The target is the TipAS antibiotic-recognition domain-containing protein from Enterococcus.

Target sequence: MDDEKYFVGELINLESDLAEKTKFLFEDLMDNSDKRIQLGEFRLAEVNSLKDKLDLFLKIKPEQQHTELLSLISFWERTFHEMKNVFEENDSNTSWMSSEYNNYQAQHVIVDEMIRTYYKSLKDE

Our starting minibinder: MTTREFFAEATRIAQKYSDDLARAFGAANDLEAKIKAGRGTPEDVVEKERLAAEAEEILRKIKAELDTLLRRFANR

The two are predicted to dock like this:
């Protein structure tokens, strides 16, 4: 199943890239300084682009729409909603964003391990 | 075992640990933010490190159970 392992590997890359850049955006928004305003806008555009790439990938490869991945995307969407609110309002109260990000982070490390375990199960031909 | 059955079993494994993992990550992240803001105490650093270690142990258990599941899945 060469094609399947290749595409699961691509899924891992896309999801990991999104998680990494989401973490950077979270850290920028938690930093209540001038960097928050400058870097937050750039990071928002960056994570939107990565999310669009993941969405396109899953549209093209619907067999990769595993239930736990779709759940993780839900956590991400709630997190991103709060991140936009913090950025747009320049809000010093980040507690809702932090709460959603913590749930997303926990779900991410679990789902990442699940998909990597599935990747290992696939034949490398 | 099918791919669907693999992910169903993997989900059951994950659900056993999900709340504890989220709690440990959340508490560690809150302390890290306090420390980075300059409001952290030496006790906060120690507690953050304890919570990080707890999260790593939970992850170790998840990985071990997933590895066992992988062996069953590969043997079909």

Every structure here, and every effect on binding, is a computed prediction rather than a measurement.

In round one, we change the binder's Ala10 to Trp and Thr11 to Arg, both in its first helix. Ala10 rests against target Met114, while Thr11 touches and hydrogen-bonds to target Glu68. Under these replacements, predicted binding is far worse. The binder cannot be placed reliably, so we have no new contacts to read. Crowding is plausible, but we can't blame either residue alone.

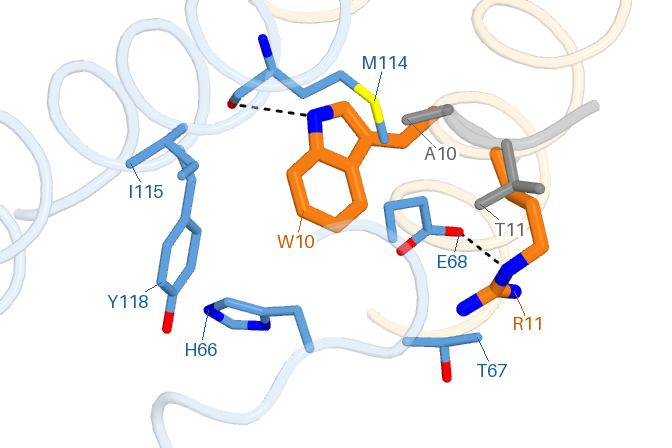
Ala10 to Trp and Thr11 to Arg near target Glu68 and Met114, with old side chains gray, new ones orange and target residues blue. Dashes in these pictures mark polar contacts in a single prediction; only those that persist from model to model count as bonds in the text.

Round two returns to the start and takes Thr3 to Ser, early in the first helix. The threonine lies against target Tyr118 and hydrogen-bonds to it. For this variant, the modelled strength of binding grows, making it the current lead. Serine still touches Tyr118 without that bond, and binder Phe7 now reaches target Ile115. Perhaps shedding a methyl group lets the helix settle more comfortably.

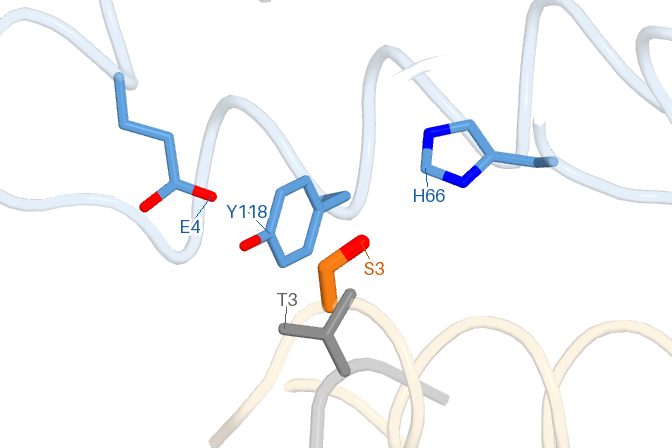
Thr3 to Ser, beside target Glu4, His66 and Tyr118.

Over in the second helix, we change Leu66 to Met. The leucine meets target Glu113, Met114 and Thr117. If tested, this replacement should come out level with the current lead, so leucine stays. Methionine touches the same residues, suggesting that one greasy side chain can stand in for the other. Elsewhere, binder Phe73 picks up target Ser121, and Phe7 loses target Ile115.

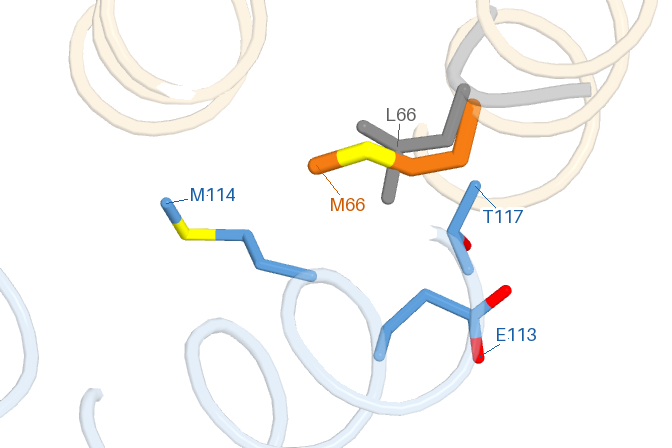
Leu66 to Met, with target Glu113, Met114 and Thr117.

One turn away, binder Lys63 leans on target Glu113, and round four takes Lys63 to His. Should the binder carry this replacement, its affinity is expected to fall, so we keep lysine. Histidine actually adds a hydrogen bond to Glu113. But it is shorter and mostly uncharged, and a long, positive side chain probably suits that glutamate better.

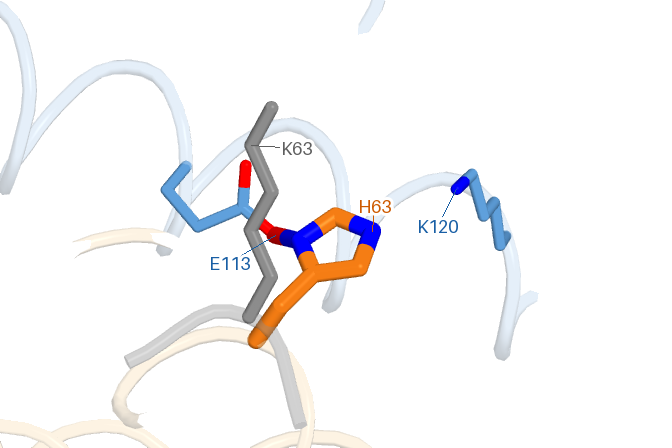
Lys63 to His, near target Glu113 and Lys120.

Round five changes Ser3 to Pro, where the binder touches target Tyr118. Under this replacement, computed binding is worse. The Tyr118 contact survives, so contacts don't explain the drop. Proline has neither a hydroxyl nor a backbone NH, and it may also stiffen the start of the helix unhelpfully.

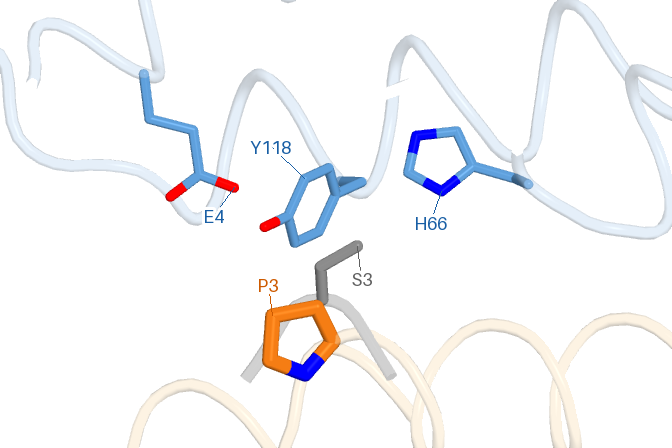
Ser3 to Pro, with target Glu4, His66 and Tyr118.

Now take two neighbours together, Phe6 to His and Phe7 to Val. Phe6 covers target Thr117 and Tyr118, while Phe7 sits among target His66, Met114, Ile115 and Tyr118. For this variant, the predicted strength of binding shrinks sharply, and no trustworthy arrangement of the complex emerges. The phenyl rings likely bury surface that a polar ring and a short branch cannot, though we can't separate their shares.

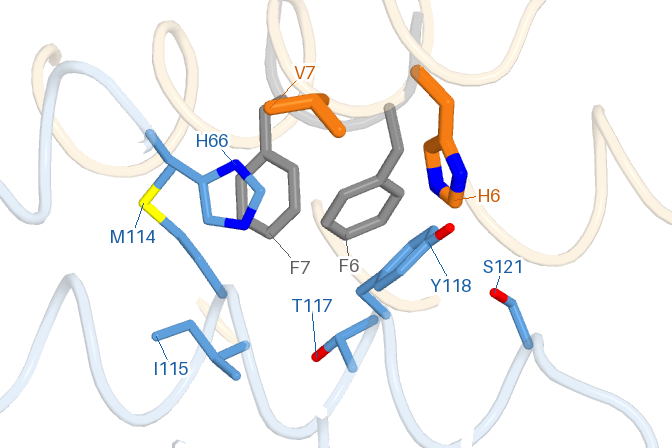
Phe6 to His and Phe7 to Val, overlaid on the earlier pose near target His66, Met114, Thr117 and Tyr118.

In round seven, we change Ser3 to Ile, again beside target Tyr118. If tested, it should finish far behind the current lead. Isoleucine keeps that contact, and binder Leu21 even gains target Ala106, so the contacts offer no explanation. One possibility is that this spot, near the target's charged Glu4, prefers a polar side chain.

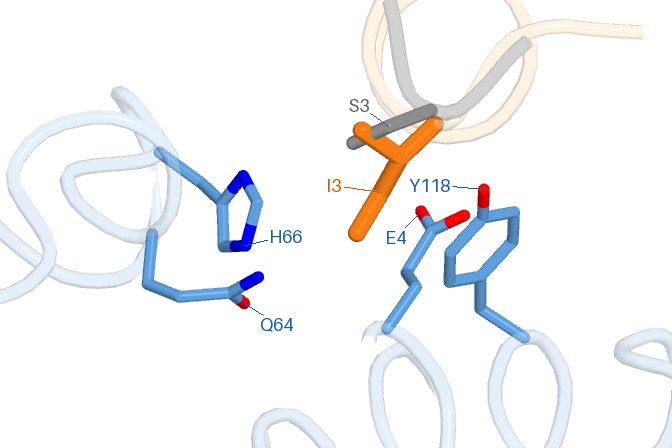
Ser3 to Ile, among target Glu4, Gln64, His66 and Tyr118.

Next comes Ala10 to Val, where the binder's methyl group meets target Met114. Should the binder carry valine here, its predicted affinity will fall steeply. Its position on the target becomes uncertain. Valine adds just two carbons, which suggests there is very little room, although it is also a poorer helix former than alanine.

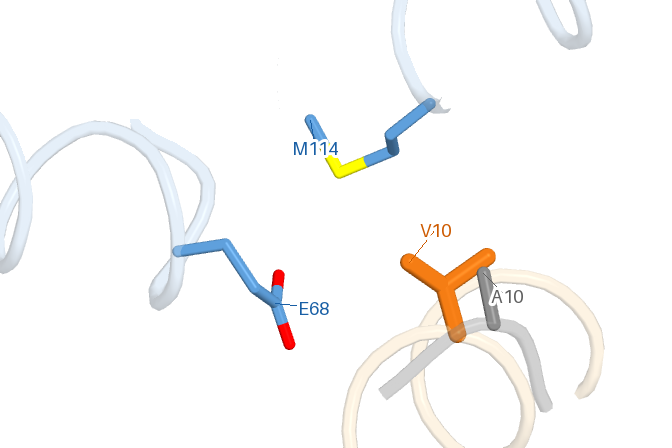
Ala10 to Val, with target Glu68 and Met114.

Round nine takes Ser3 to Lys, at the contact with target Tyr118. Under this replacement, modelled binding is essentially unaffected, and serine stays. Lysine retains Tyr118, forms a salt bridge with target Glu4 and hydrogen-bonds to the backbone of target Glu63. Binder Phe73 also gains target Ser121. So length is tolerated, but the cost of pinning down a flexible, well-hydrated side chain may cancel the new bonds.

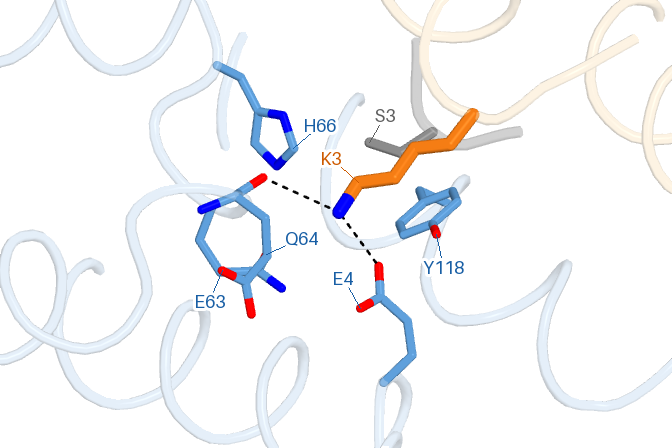
Ser3 to Lys, with target Glu4, Glu63 and Tyr118.

We turn to Phe7 to Tyr. The phenylalanine lies between His66, on a target loop, and Met114, Ile115 and Tyr118, on a target helix. For the tyrosine variant, the computed strength of binding grows, and it becomes the current lead. The ring keeps all those partners except Ile115. No new hydrogen bond appears at this residue to explain the gain, though a hydroxyl may suit the partly polar surroundings.

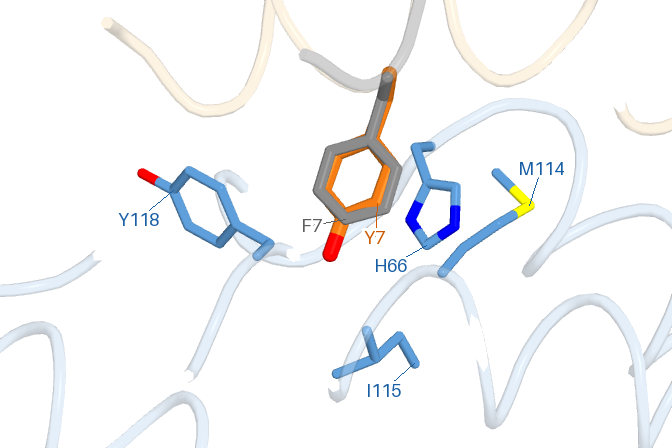
Phe7 to Tyr, among target His66, Met114, Ile115 and Tyr118.

Round eleven pairs Ser3 to Leu with Gln15 to Tyr. In the current lead, Ser3 touches target Tyr118 and makes a backbone hydrogen bond to it, while Gln15 only grazes target Glu68. If tested, this pair should trail the current lead badly. There is no dependable bound structure to inspect. A penalty for leucine would echo isoleucine, but the tyrosine could also be responsible.

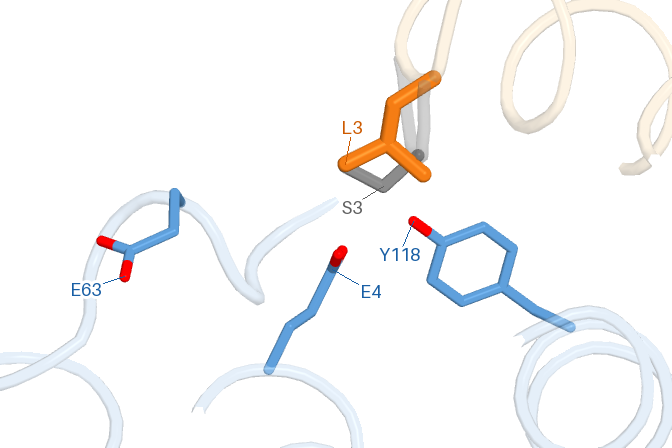
Ser3 to Leu, overlaid on the earlier pose beside target Glu4, Glu63 and Tyr118.

Further along the first helix, we combine Ala14 to Leu with Phe25 to Ile. Ala14 contacts target Glu68, and Phe25 spans target Gln105, Ala106 and Val109. Should the binder carry both, its affinity is expected to drop a long way. Leu14 meets target Ile110 and Met114 instead, and Ile25 retains only Ala106. Binder Leu21, Ile62 and Leu66 lose target Val109, Ile110 and Met114, respectively. Added bulk may displace these neighbours, the missing ring may leave a gap, or both.

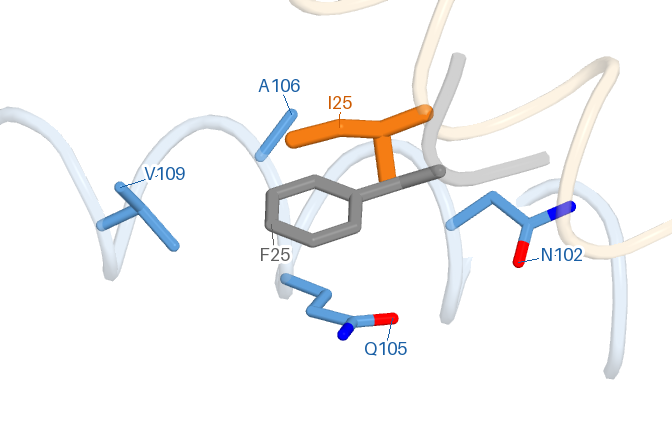
Phe25 to Ile, with target Gln105, Ala106 and Val109.

Round thirteen changes Tyr7 to Ile, where the ring meets target His66, Met114 and Tyr118. Under this replacement, predicted binding is much worse. Isoleucine reaches only Tyr118. Binder Ser3, Leu66 and Leu70 lose contacts, although Phe6 and Leu70 find new ones. It seems to take a broad aromatic ring to bridge the target's loop and helix.

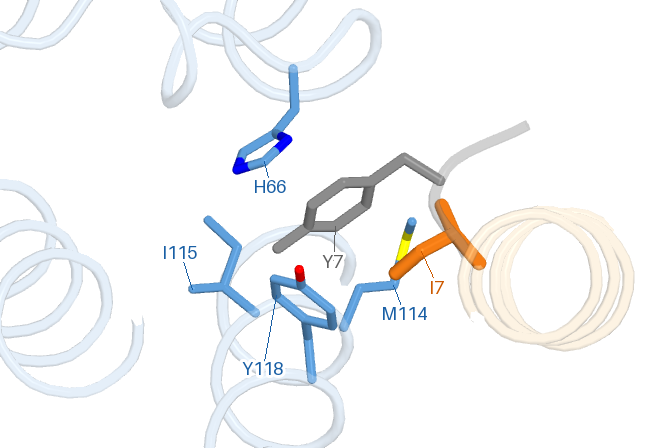
Tyr7 to Ile, with target His66, Met114 and Tyr118.

Now consider Ala10 to Phe, opposite target Met114. For this variant, the modelled strength of binding shrinks greatly. The ring touches target Ile110 and Met114, and binder Thr11 gains a hydrogen bond to target Glu68, but binder Leu66 loses Met114. As with valine, the likely problem is bulk where the helices need to sit close.

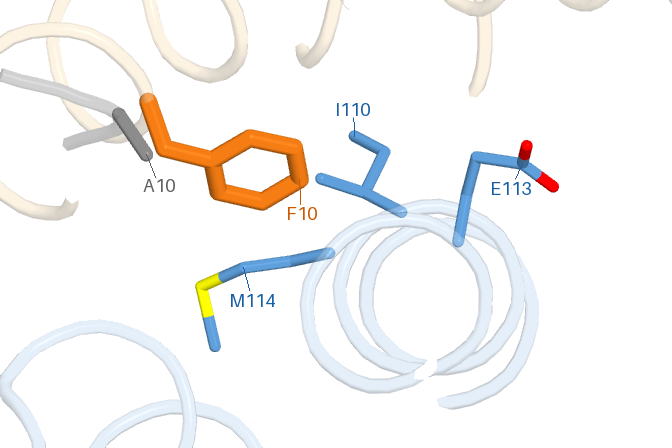
Ala10 to Phe, beside target Ile110, Glu113 and Met114.

Round fifteen combines Leu21 to Tyr with Ala33 to Arg. Leu21 lies across target Ala106, Val109 and Ile110, while Ala33 just brushes target Met30. If tested, this pair should come out ahead of the current lead, so we carry both forward. Tyr21 keeps leucine's partners, and Arg33 rests on target Phe26 and hydrogen-bonds to target Asn102. Elsewhere, binder Thr11 gains target Thr67, Gln15 bonds to target Glu68, and Gly26 makes a backbone bond to Asn102. Binder Asn29 loses its bond to Asn102, while Phe25 and Leu66 lose target Val109 and Thr117, respectively. Arginine's reach plausibly extends the interface, but the credit belongs to the pair.

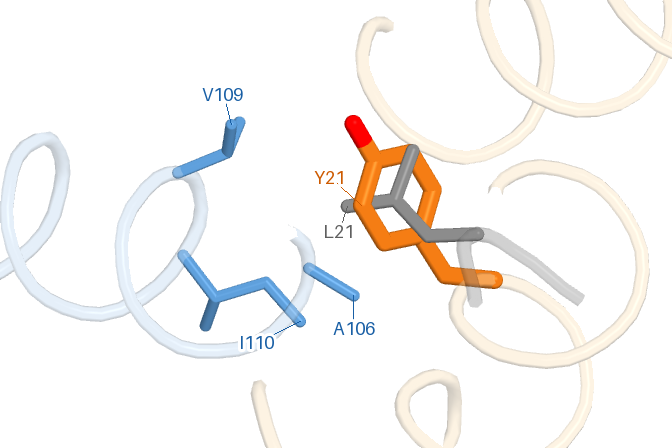
Leu21 to Tyr, with target Ala106, Val109 and Ile110.

Round sixteen takes Ser3 to Thr and Lys63 to Arg. Ser3 has its contact and backbone bond with target Tyr118, and Lys63 lies against target Glu113. Should the binder carry both, its computed affinity will hold about steady, so neither is kept. Thr3 hydrogen-bonds to target Glu4 and Tyr118, Arg63 forms a salt bridge with Glu113, and binder Leu66 regains target Thr117. The replacements may offset each other, or these polar bonds may add little in competition with water.

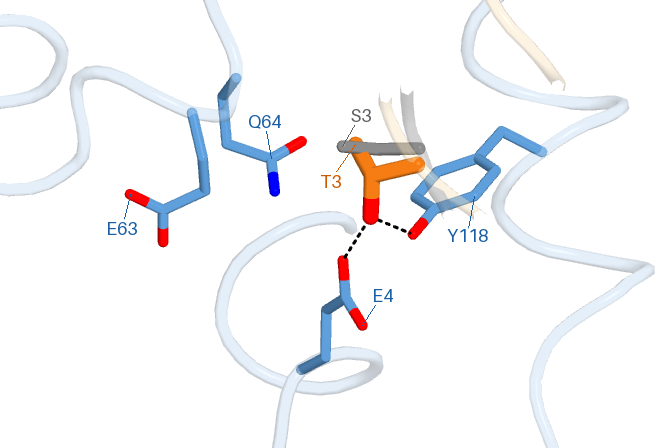
Ser3 to Thr, near target Glu4, Glu63 and Tyr118.

The best design is therefore the one from round fifteen, carrying Ser3, Tyr7, Tyr21 and Arg33. It is predicted to bind far better than the start, with a confidently modelled interface.

Its sequence: MTSREFYAEATRIAQKYSDDYARAFGAANDLERKIKAGRGTPEDVVEKERLAAEAEEILRKIKAELDTLLRRFANR

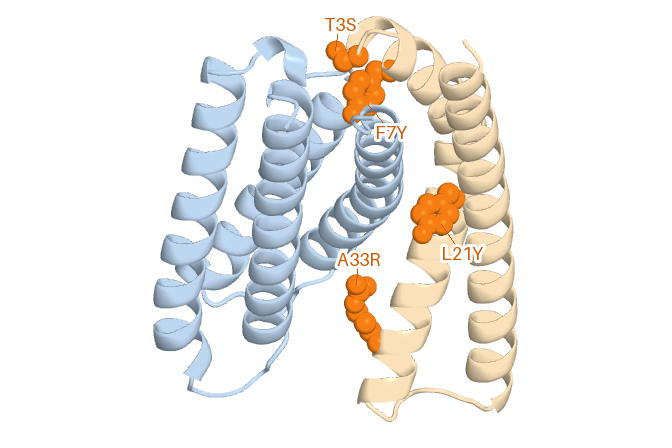
The whole final complex, with the target pale blue, the binder pale orange and side chains that differ from the start as orange spheres.

So what does this target want? The predictions favor a largely hydrophobic face laid along its helical stretch from Asn102 to Ser121. On the binder, that means aromatic rings at positions 6, 7 and 25, with the clearest evidence at 7, where tyrosine ranks highest. It means alanine at 10, opposite target Met114, and leucine or methionine at 66. Binder Leu59, Ile62 and Leu70 complete that face, though we never vary them.

Around this core, the predictions favor a polar residue such as serine or lysine at binder position 3, a long positive side chain at 63 facing target Glu113, and Tyr21 together with Arg33. They argue against enlarging Ala10, trading interface rings for short branched side chains, and putting proline or isoleucine at 3 or histidine at 63. They also caution against choosing a replacement just for an extra hydrogen bond or salt bridge, which can appear with no gain in predicted binding.